Designing a nanobody against TusB

The target is sulfurtransferase complex subunit TusB from a Deltaproteobacteria bacterium: MGTLFIFSKSPWIRRDMETWLPRVGENDQVMLIQDAVLALKKGSAAGISGRLSALRGRLWALEADLAARGLGPGGASVVDYAGAVELIAQARRVLAL

The starting nanobody, numbered sequentially along its chain, is: QVQLQESGGGSVQPGGSLTLSCAASGYTSGIVAMGWFRQAPGKENEGVAAIDLRSGSTTYADSVKGRFTISRDNAKDTVYLRMNSLKPEDTAIYYCASIQRDRSGSYYNFYWGQGTQVTVSS

Structure prediction before any mutation:
């Protein structure tokens, strides 16, 4: 298992995803939490929507944060907090951004 | 900041039982989930069990389902891993992990302990 990249900030406020998504490799996974789940909403920056689509099967979103913002999962798999702990535990390294 | 302290590891014979505990201390009010992972020599980390502290929902690795139980002490920021019917394959260092929302609520912090050794040998 590779690196778990965790994004927490809105793509409308921060450019963390533009910086780090190009570094996500084939064995890596991405989890969106907090305002980062807004990246799954239509109209996100064009530079990240294509990269997120390429992560199908390796892209996760926290259920509580989707529900709090009235969002569906989009192309992401959904995890609760217990699932999030399991993703963290399986990763060789966790990078929280 | 949160500190995690594992305890309860040791040596047992196959078929034996152990209970691990993980106590969280420091700023604990934002902890939303806790769980366990393990690492055997020469192997990658394996998630074992986790509990969502808001809902009580639990998850287990297939390799431990029916033998291990994760639970929590509602009065403390402590979780337990009751391990029954232990096998040599369960030999590993067991680490506690936690997810916590920070004080601002802006992002999650991830913490893990130093680990506790479990050895199952005939």
């Amino acid at each position: 298992m590779g690196t778990l990249f965790i994004f927490s900030k809105s793509p409308w406020i921060r450019r963390d995803m533009e910086t780090w998504l190009p570094r996500v490799g084939e064995n890596d996974q991405v989890m969106l939490i907090q305002d980062a789940v807004l990246a799954l909403k239509k109209g996100s920056a064009a530079g990240i929507s294509g990269r997120l689509s390429a992560l199908r099967g390796r892209l996760w979103a926290l259920e509580a944060d989707l529900a709090a913002r009235g969002l569906g999962p989009g192309g992401a798999s959904v995890v609760d907090y217990a699932g999030a702990v399991e993703l963290i535990a399986q990763a060789r390294r966790v990078l929280a951004l | 900041q949160v500190q995690l302290q594992e305890s309860g590891g040791g040596s047992v014979q196959p078929g034996g039982s152990l209970t691990l505990s993980c106590a969280a201390s420091g700023y604990t009010s934002g902890i939303v989930a806790m769980g366990w992972f393990r690492q055997a020599p020469g192997k990658e980390n394996e998630g074992v069990a986790a509990i969502d502290l808001r809902s009580g929902s639990t998850t287990y690795a297939d390799s431990v389902k029916g033998r291990f139980t994760i639970s929590r002490d509602n009065a403390k920021d402590t979780v337990y891993l009751r391990m029954n019917s232990l096998k040599p394959e369960d030999t590993a260092i067991y680490y506690c992990a936690s997810i916590q929302r920070d004080r601002s609520g802006s992002y999650y912090n991830f913490y893990w302990g130093q680990g506790t050794q479990v050895t199952v040998s005939s």

All structures here are modeled, so every effect on binding is a prediction rather than a measurement.

What does p.Thr59Arg + p.Ile99Met do to the starting nanobody? The pair is predicted to be beneficial and becomes the best design so far. The start has no reliable placement on the target. Now Arg59 in CDR2 forms salt bridges with target Asp80 and Glu86, while Met99 in CDR3 lies against target Ala84, Val85 and Ile88. Both suit their surroundings, one acidic and one nonpolar, but this round cannot divide the credit.

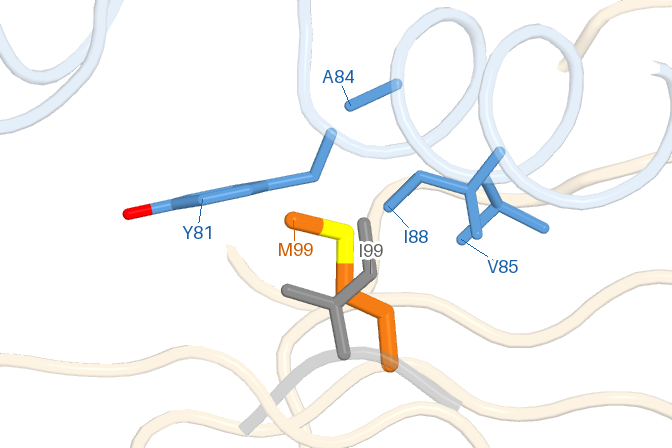
The p.Ile99Met change near target Ala84, Val85 and Ile88, with the old side chain gray, the new one orange and target residues blue. Only one of the repeated predictions is pictured each time, with dashes for its possible hydrogen bonds; a bond that most other predictions lack is treated as absent in the text.

How does p.Phe110Trp in CDR3 fare? It is predicted to bind better and is kept. Phenylalanine rests on target Val85, Ile88 and Ala89, whereas tryptophan retains Ile88 and reaches Ile6, Val94 and Ala96. The larger ring probably covers this hydrophobic patch well enough to outweigh contacts lost by binder Phe37 and Met99.

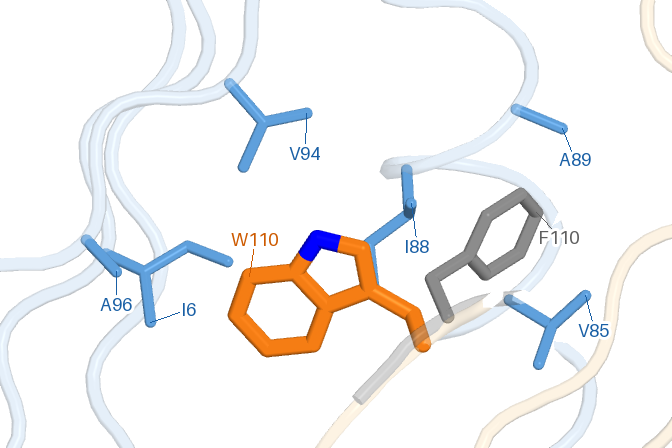
The p.Phe110Trp change among target Ile6, Ile88, Val94 and Ala96.

What about p.Tyr107His + p.Trp110Ile, both in CDR3? This variant underperforms in silico and is set aside. His107 picks up target Ala96, but Ile110 holds only Ile88 of tryptophan's partners, and binder Tyr108 leaves target Gln34. Reduced coverage of the patch is a plausible cause, though the histidine may contribute.

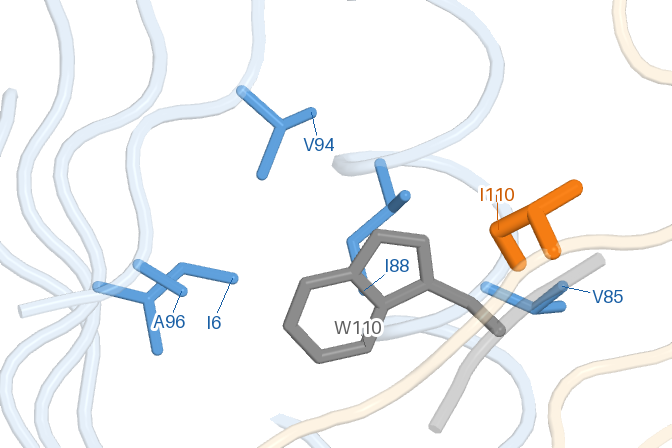
The p.Trp110Ile change with target Ile6, Ile88, Val94 and Ala96.

What follows from p.Val32Ile + p.Met99Phe? The result is computed to be strongly unfavorable. In the best design so far, CDR1's Val32 leans on target Tyr81, and Met99 on target Ala84 and Val85. The variant has no dependable binding geometry. Either the longer isoleucine or the rigid ring might crowd the interface.

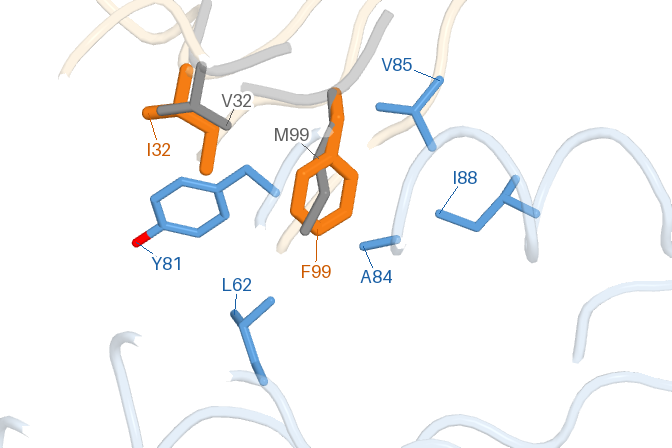
The p.Val32Ile + p.Met99Phe changes near target Tyr81, Ala84 and Val85.

Does p.Ser106Thr in CDR3 matter? It is predicted to be neutral, so serine stays. Both residues hydrogen-bond to target Gln34 through their backbone, which needs no particular side chain.

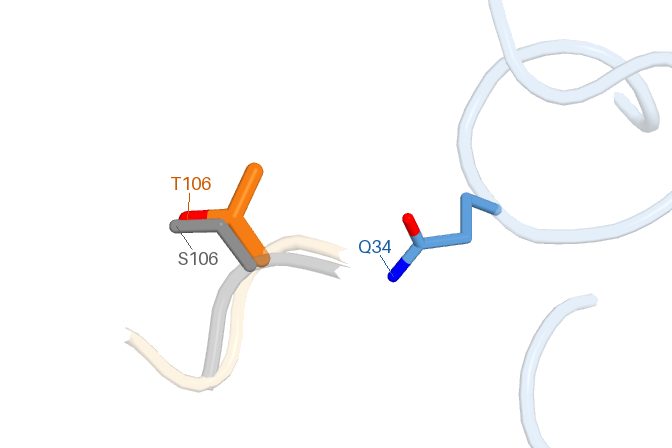
The p.Ser106Thr change beside target Gln34.

And p.Ala33Val + p.Ser106Tyr? This design is predicted to bind far worse. Ala33 in CDR1 had sat against target Tyr81 and Val85, with Ser106 bonded to target Gln34, but the nanobody can no longer be placed with confidence. Both replacements add bulk, so a clash at either site is possible.

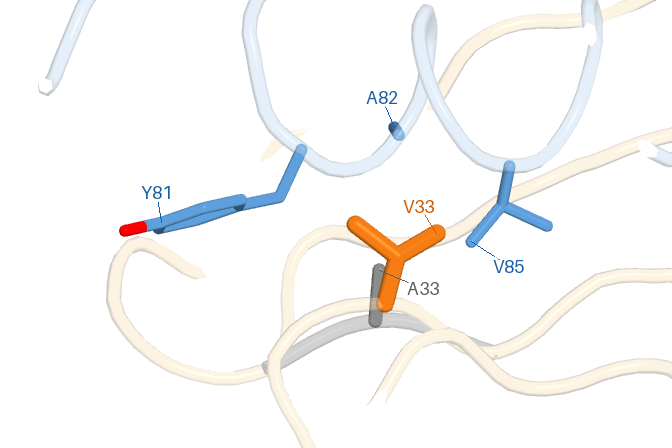
The p.Ala33Val change laid onto the earlier design's pose, near target Tyr81 and Val85.

Where does p.Ser106Glu + p.Trp110Tyr lead? The combination is predicted to be deleterious. Glu106 loses the backbone hydrogen bond and only grazes target Lys9 and Gln34. Tyr110 keeps target Ile6 and Ile88 but misses Val94 and Ala96. This again suggests that the patch prefers tryptophan's broad surface, although either loss could matter.

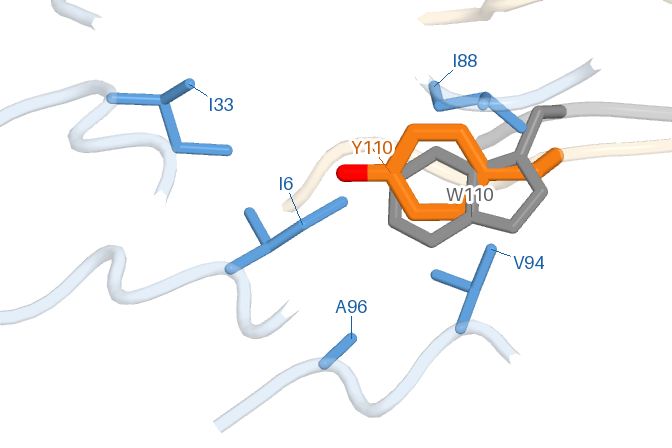
The p.Trp110Tyr change with target Ile6, Ile88, Val94 and Ala96.

What happens with p.Asp52Pro in CDR2? The change is computed to be highly unfavorable. Asp52 sits close to the like charge of target Asp80, yet it hydrogen-bonds to the backbone of target Tyr81 and nestles against Tyr81 and Ala82. With proline, no convincing complex emerges. Losing the bond or distorting the loop may cost more than removing the repulsion saves.

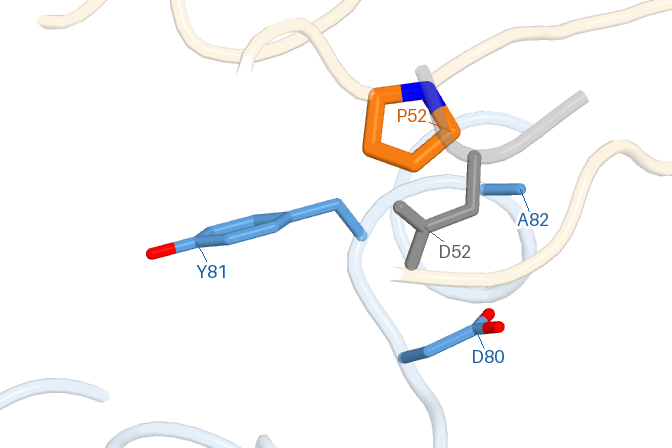
The p.Asp52Pro change near target Asp80, Tyr81 and Ala82.

How does p.Ala33Gly + p.Arg101Ile compare? It outperforms the best design so far by a wide margin in silico, and both changes carry forward. Gly33 only brushes target Tyr81 and Val85, where alanine made firmer contact. In CDR3, position 101 trades a faint touch on target Tyr81 for one on Gln34, and binder Met99 loses target Val85. These contacts do not explain the gain. Relieved crowding or a different loop shape might, but neither change is tested alone.

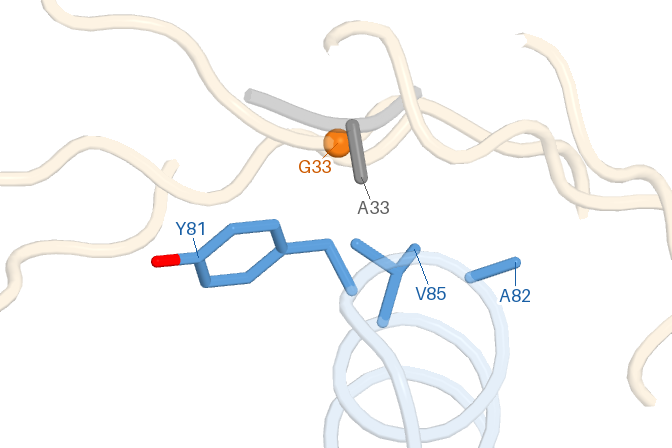
The p.Ala33Gly change beside target Tyr81 and Val85.

What is the effect of p.Ala97Asn + p.Asp102Asn in CDR3? The variant is predicted to bind worse. Asn97 presses on target Val85, which alanine hardly reached, while position 102 makes no lasting contact either way. Binder Phe37 gains target Val85 and Glu86, but binder Tyr108 loses its hydrogen bonds to target Asp65 and Tyr81 and its contact with Leu62. Those losses may outweigh the new packing.

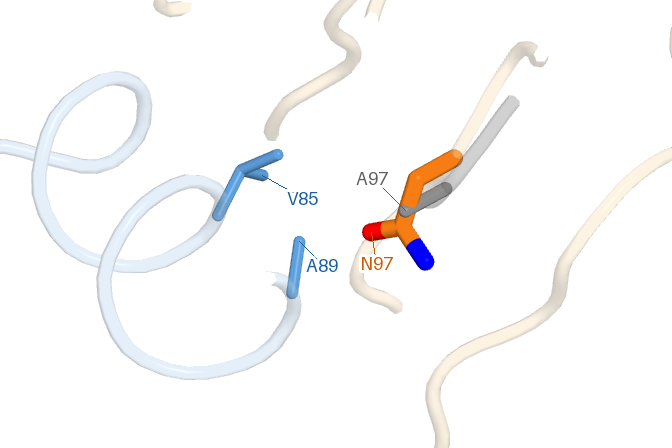
The p.Ala97Asn change near target Val85 and Ala89.

What comes of p.Arg59Leu + p.Ile101Thr? The pair is predicted to be severely deleterious. Arg59 had lain across target Ala82 and Gly83 and paired with Glu86, while Ile101 skimmed target Gln34. The variant finds no trustworthy placement. Leucine may be a poor neighbor for the target's acids, or threonine may unsettle CDR3.

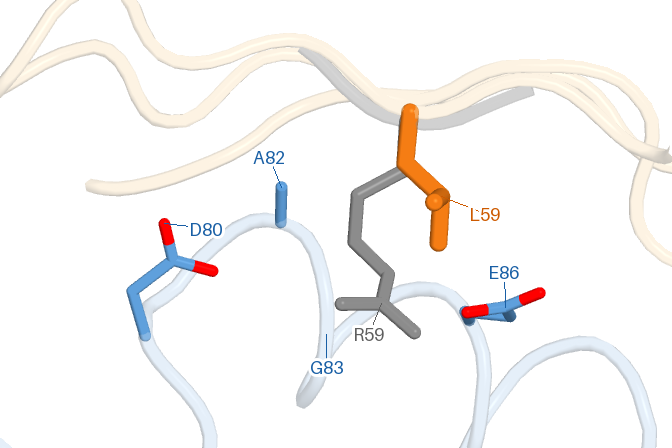
The p.Arg59Leu change laid onto the earlier design's pose, near target Asp80, Ala82, Gly83 and Glu86.

How about p.Asp52Met + p.Ser106Leu? It underperforms by a large margin in silico. The modeled arrangement becomes unreliable, and methionine cannot reproduce Asp52's hydrogen bond to the target Tyr81 backbone. That fits the proline result, though swapping Ser106, now only lightly touching target Gln34, for a bulkier residue could also hurt.

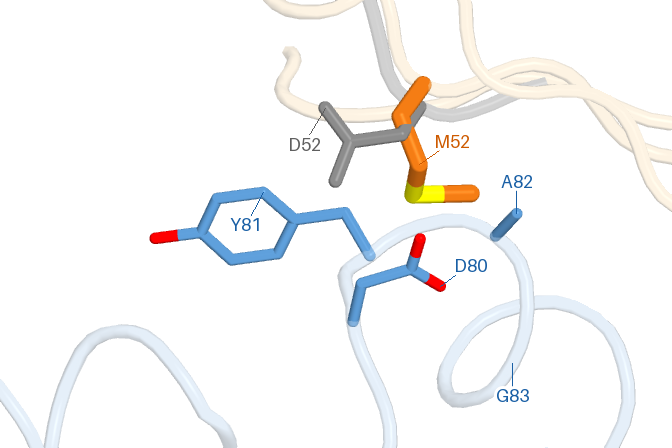
The p.Asp52Met change laid onto the earlier design's pose, near target Asp80, Tyr81 and Ala82.

What does p.Arg59Asp + p.Ala97Gly bring? This design is predicted to bind much worse. Asp59 loses the salt bridge and scarcely meets target Ala82, Gly83 and Glu86, while Gly97 gives up alanine's slight contact with target Val85 and Ala89. An acid facing target Glu86 and near Asp80 probably meets repulsion, though the glycine may share the blame.

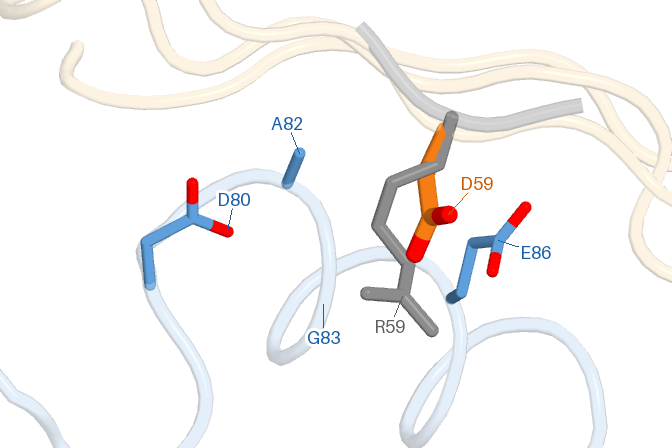
The p.Arg59Asp change with target Asp80, Ala82, Gly83 and Glu86.

How does p.Ala50Tyr in CDR2 turn out? It is computed to be very unfavorable. Alanine's methyl group fits against target Ala82 and Val85, and with tyrosine the model settles on no credible complex. There is probably too little room for a ring.

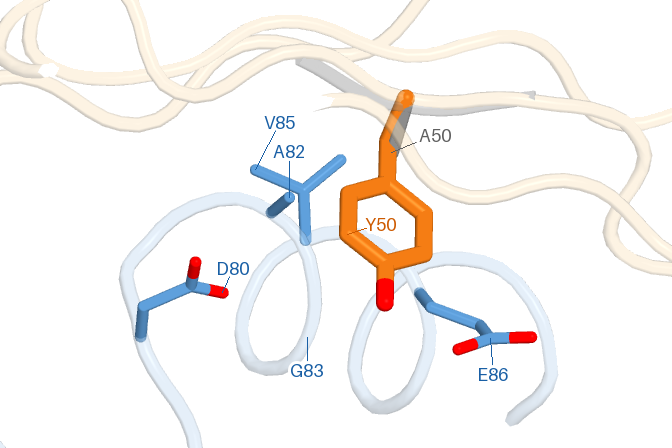
The p.Ala50Tyr change laid onto the earlier design's pose, near target Ala82 and Val85.

What does p.Ser106Thr do in the present background? It is again predicted to be neutral and is not adopted. Serine and threonine both make only glancing contact with target Gln34, so the extra methyl group seems to have little to act on.

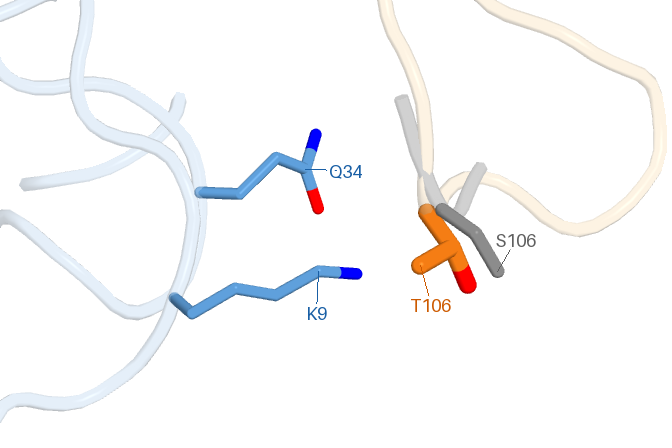
The p.Ser106Thr change near target Lys9 and Gln34.

Does p.Asn109Arg in CDR3 make a difference? The variant performs about the same in silico, and asparagine stays. Neither side chain steadily engages the target, so the added charge apparently finds no partner there.

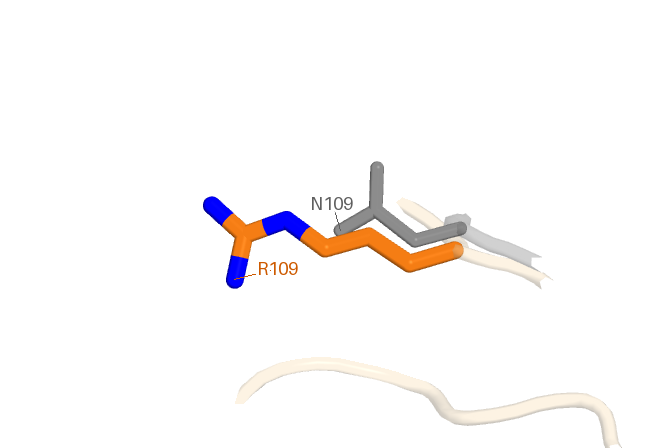
The p.Asn109Arg change, with no target residue close enough to be drawn.

What happens with p.Arg59Thr? The reversion is predicted to be neutral, and arginine is retained. Threonine keeps target Ala82 but gives up Gly83 and the salt bridge to Glu86, so that bridge appears dispensable in this background. This hints that Met99 mattered more in the first round, and that the leucine and aspartate variants suffered from something beyond losing arginine.

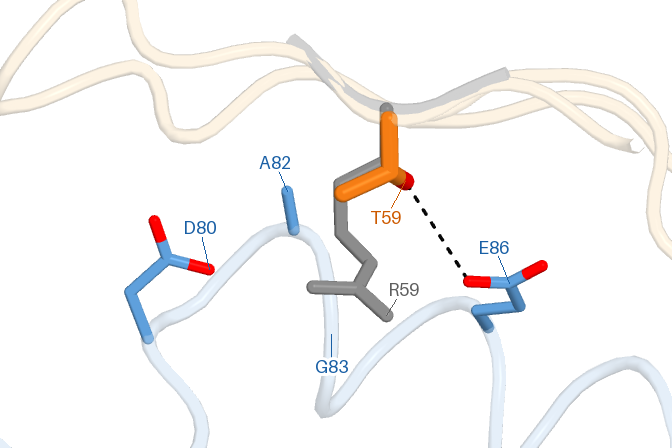
The p.Arg59Thr change with target Asp80, Ala82, Gly83 and Glu86.

The best design overall carries p.Ala33Gly + p.Thr59Arg + p.Ile99Met + p.Arg101Ile + p.Phe110Trp. It is predicted to bind far better than the start, with moderate confidence in its modeled interface.

Its sequence is: QVQLQESGGGSVQPGGSLTLSCAASGYTSGIVGMGWFRQAPGKENEGVAAIDLRSGSTRYADSVKGRFTISRDNAKDTVYLRMNSLKPEDTAIYYCASMQIDRSGSYYNWYWGQGTQVTVSS

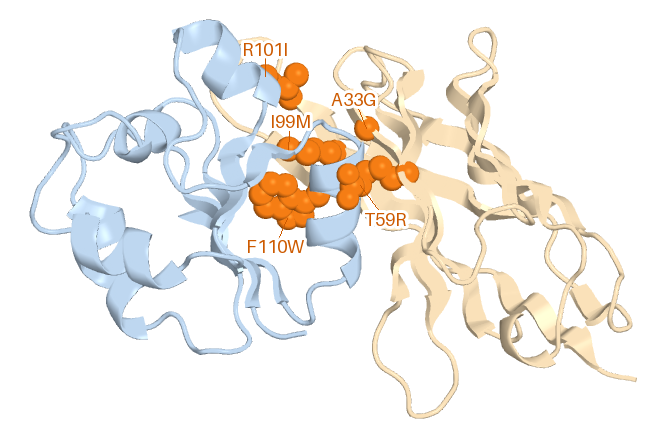
The final complex, with the target pale blue, the binder pale orange and side chains that differ from the start shown as orange spheres.

So what does TusB want from a binder? The predictions favor a broad aromatic side chain, Trp110, over target Ile6, Ile88, Val94 and Ala96, with flexible, nonpolar Met99 on target Ala84. Binder Tyr108, never itself changed, joins ring packing on target Ile33, Gln34, Leu62 and Tyr81 with hydrogen bonds to Asp65 and Tyr81. Framework Phe37 and Trp112 add contacts with target Ala89 and Ile88, respectively.

Around target Tyr81, Ala82 and Val85, the predictions favor small binder residues, Ala50 and probably Gly33, and the hydrogen-bonding Asp52. Gly33 and Ile101 are best kept together, since their large predicted benefit is not separated. Binder position 59 accepts arginine or threonine, and 106 serine or threonine. The predictions argue against a ring at 50 and proline at 52. Less firmly, because these changes come in pairs, they discourage smaller side chains at 110, aspartate or leucine at 59, and extra bulk at 32, 33, 97 or 99.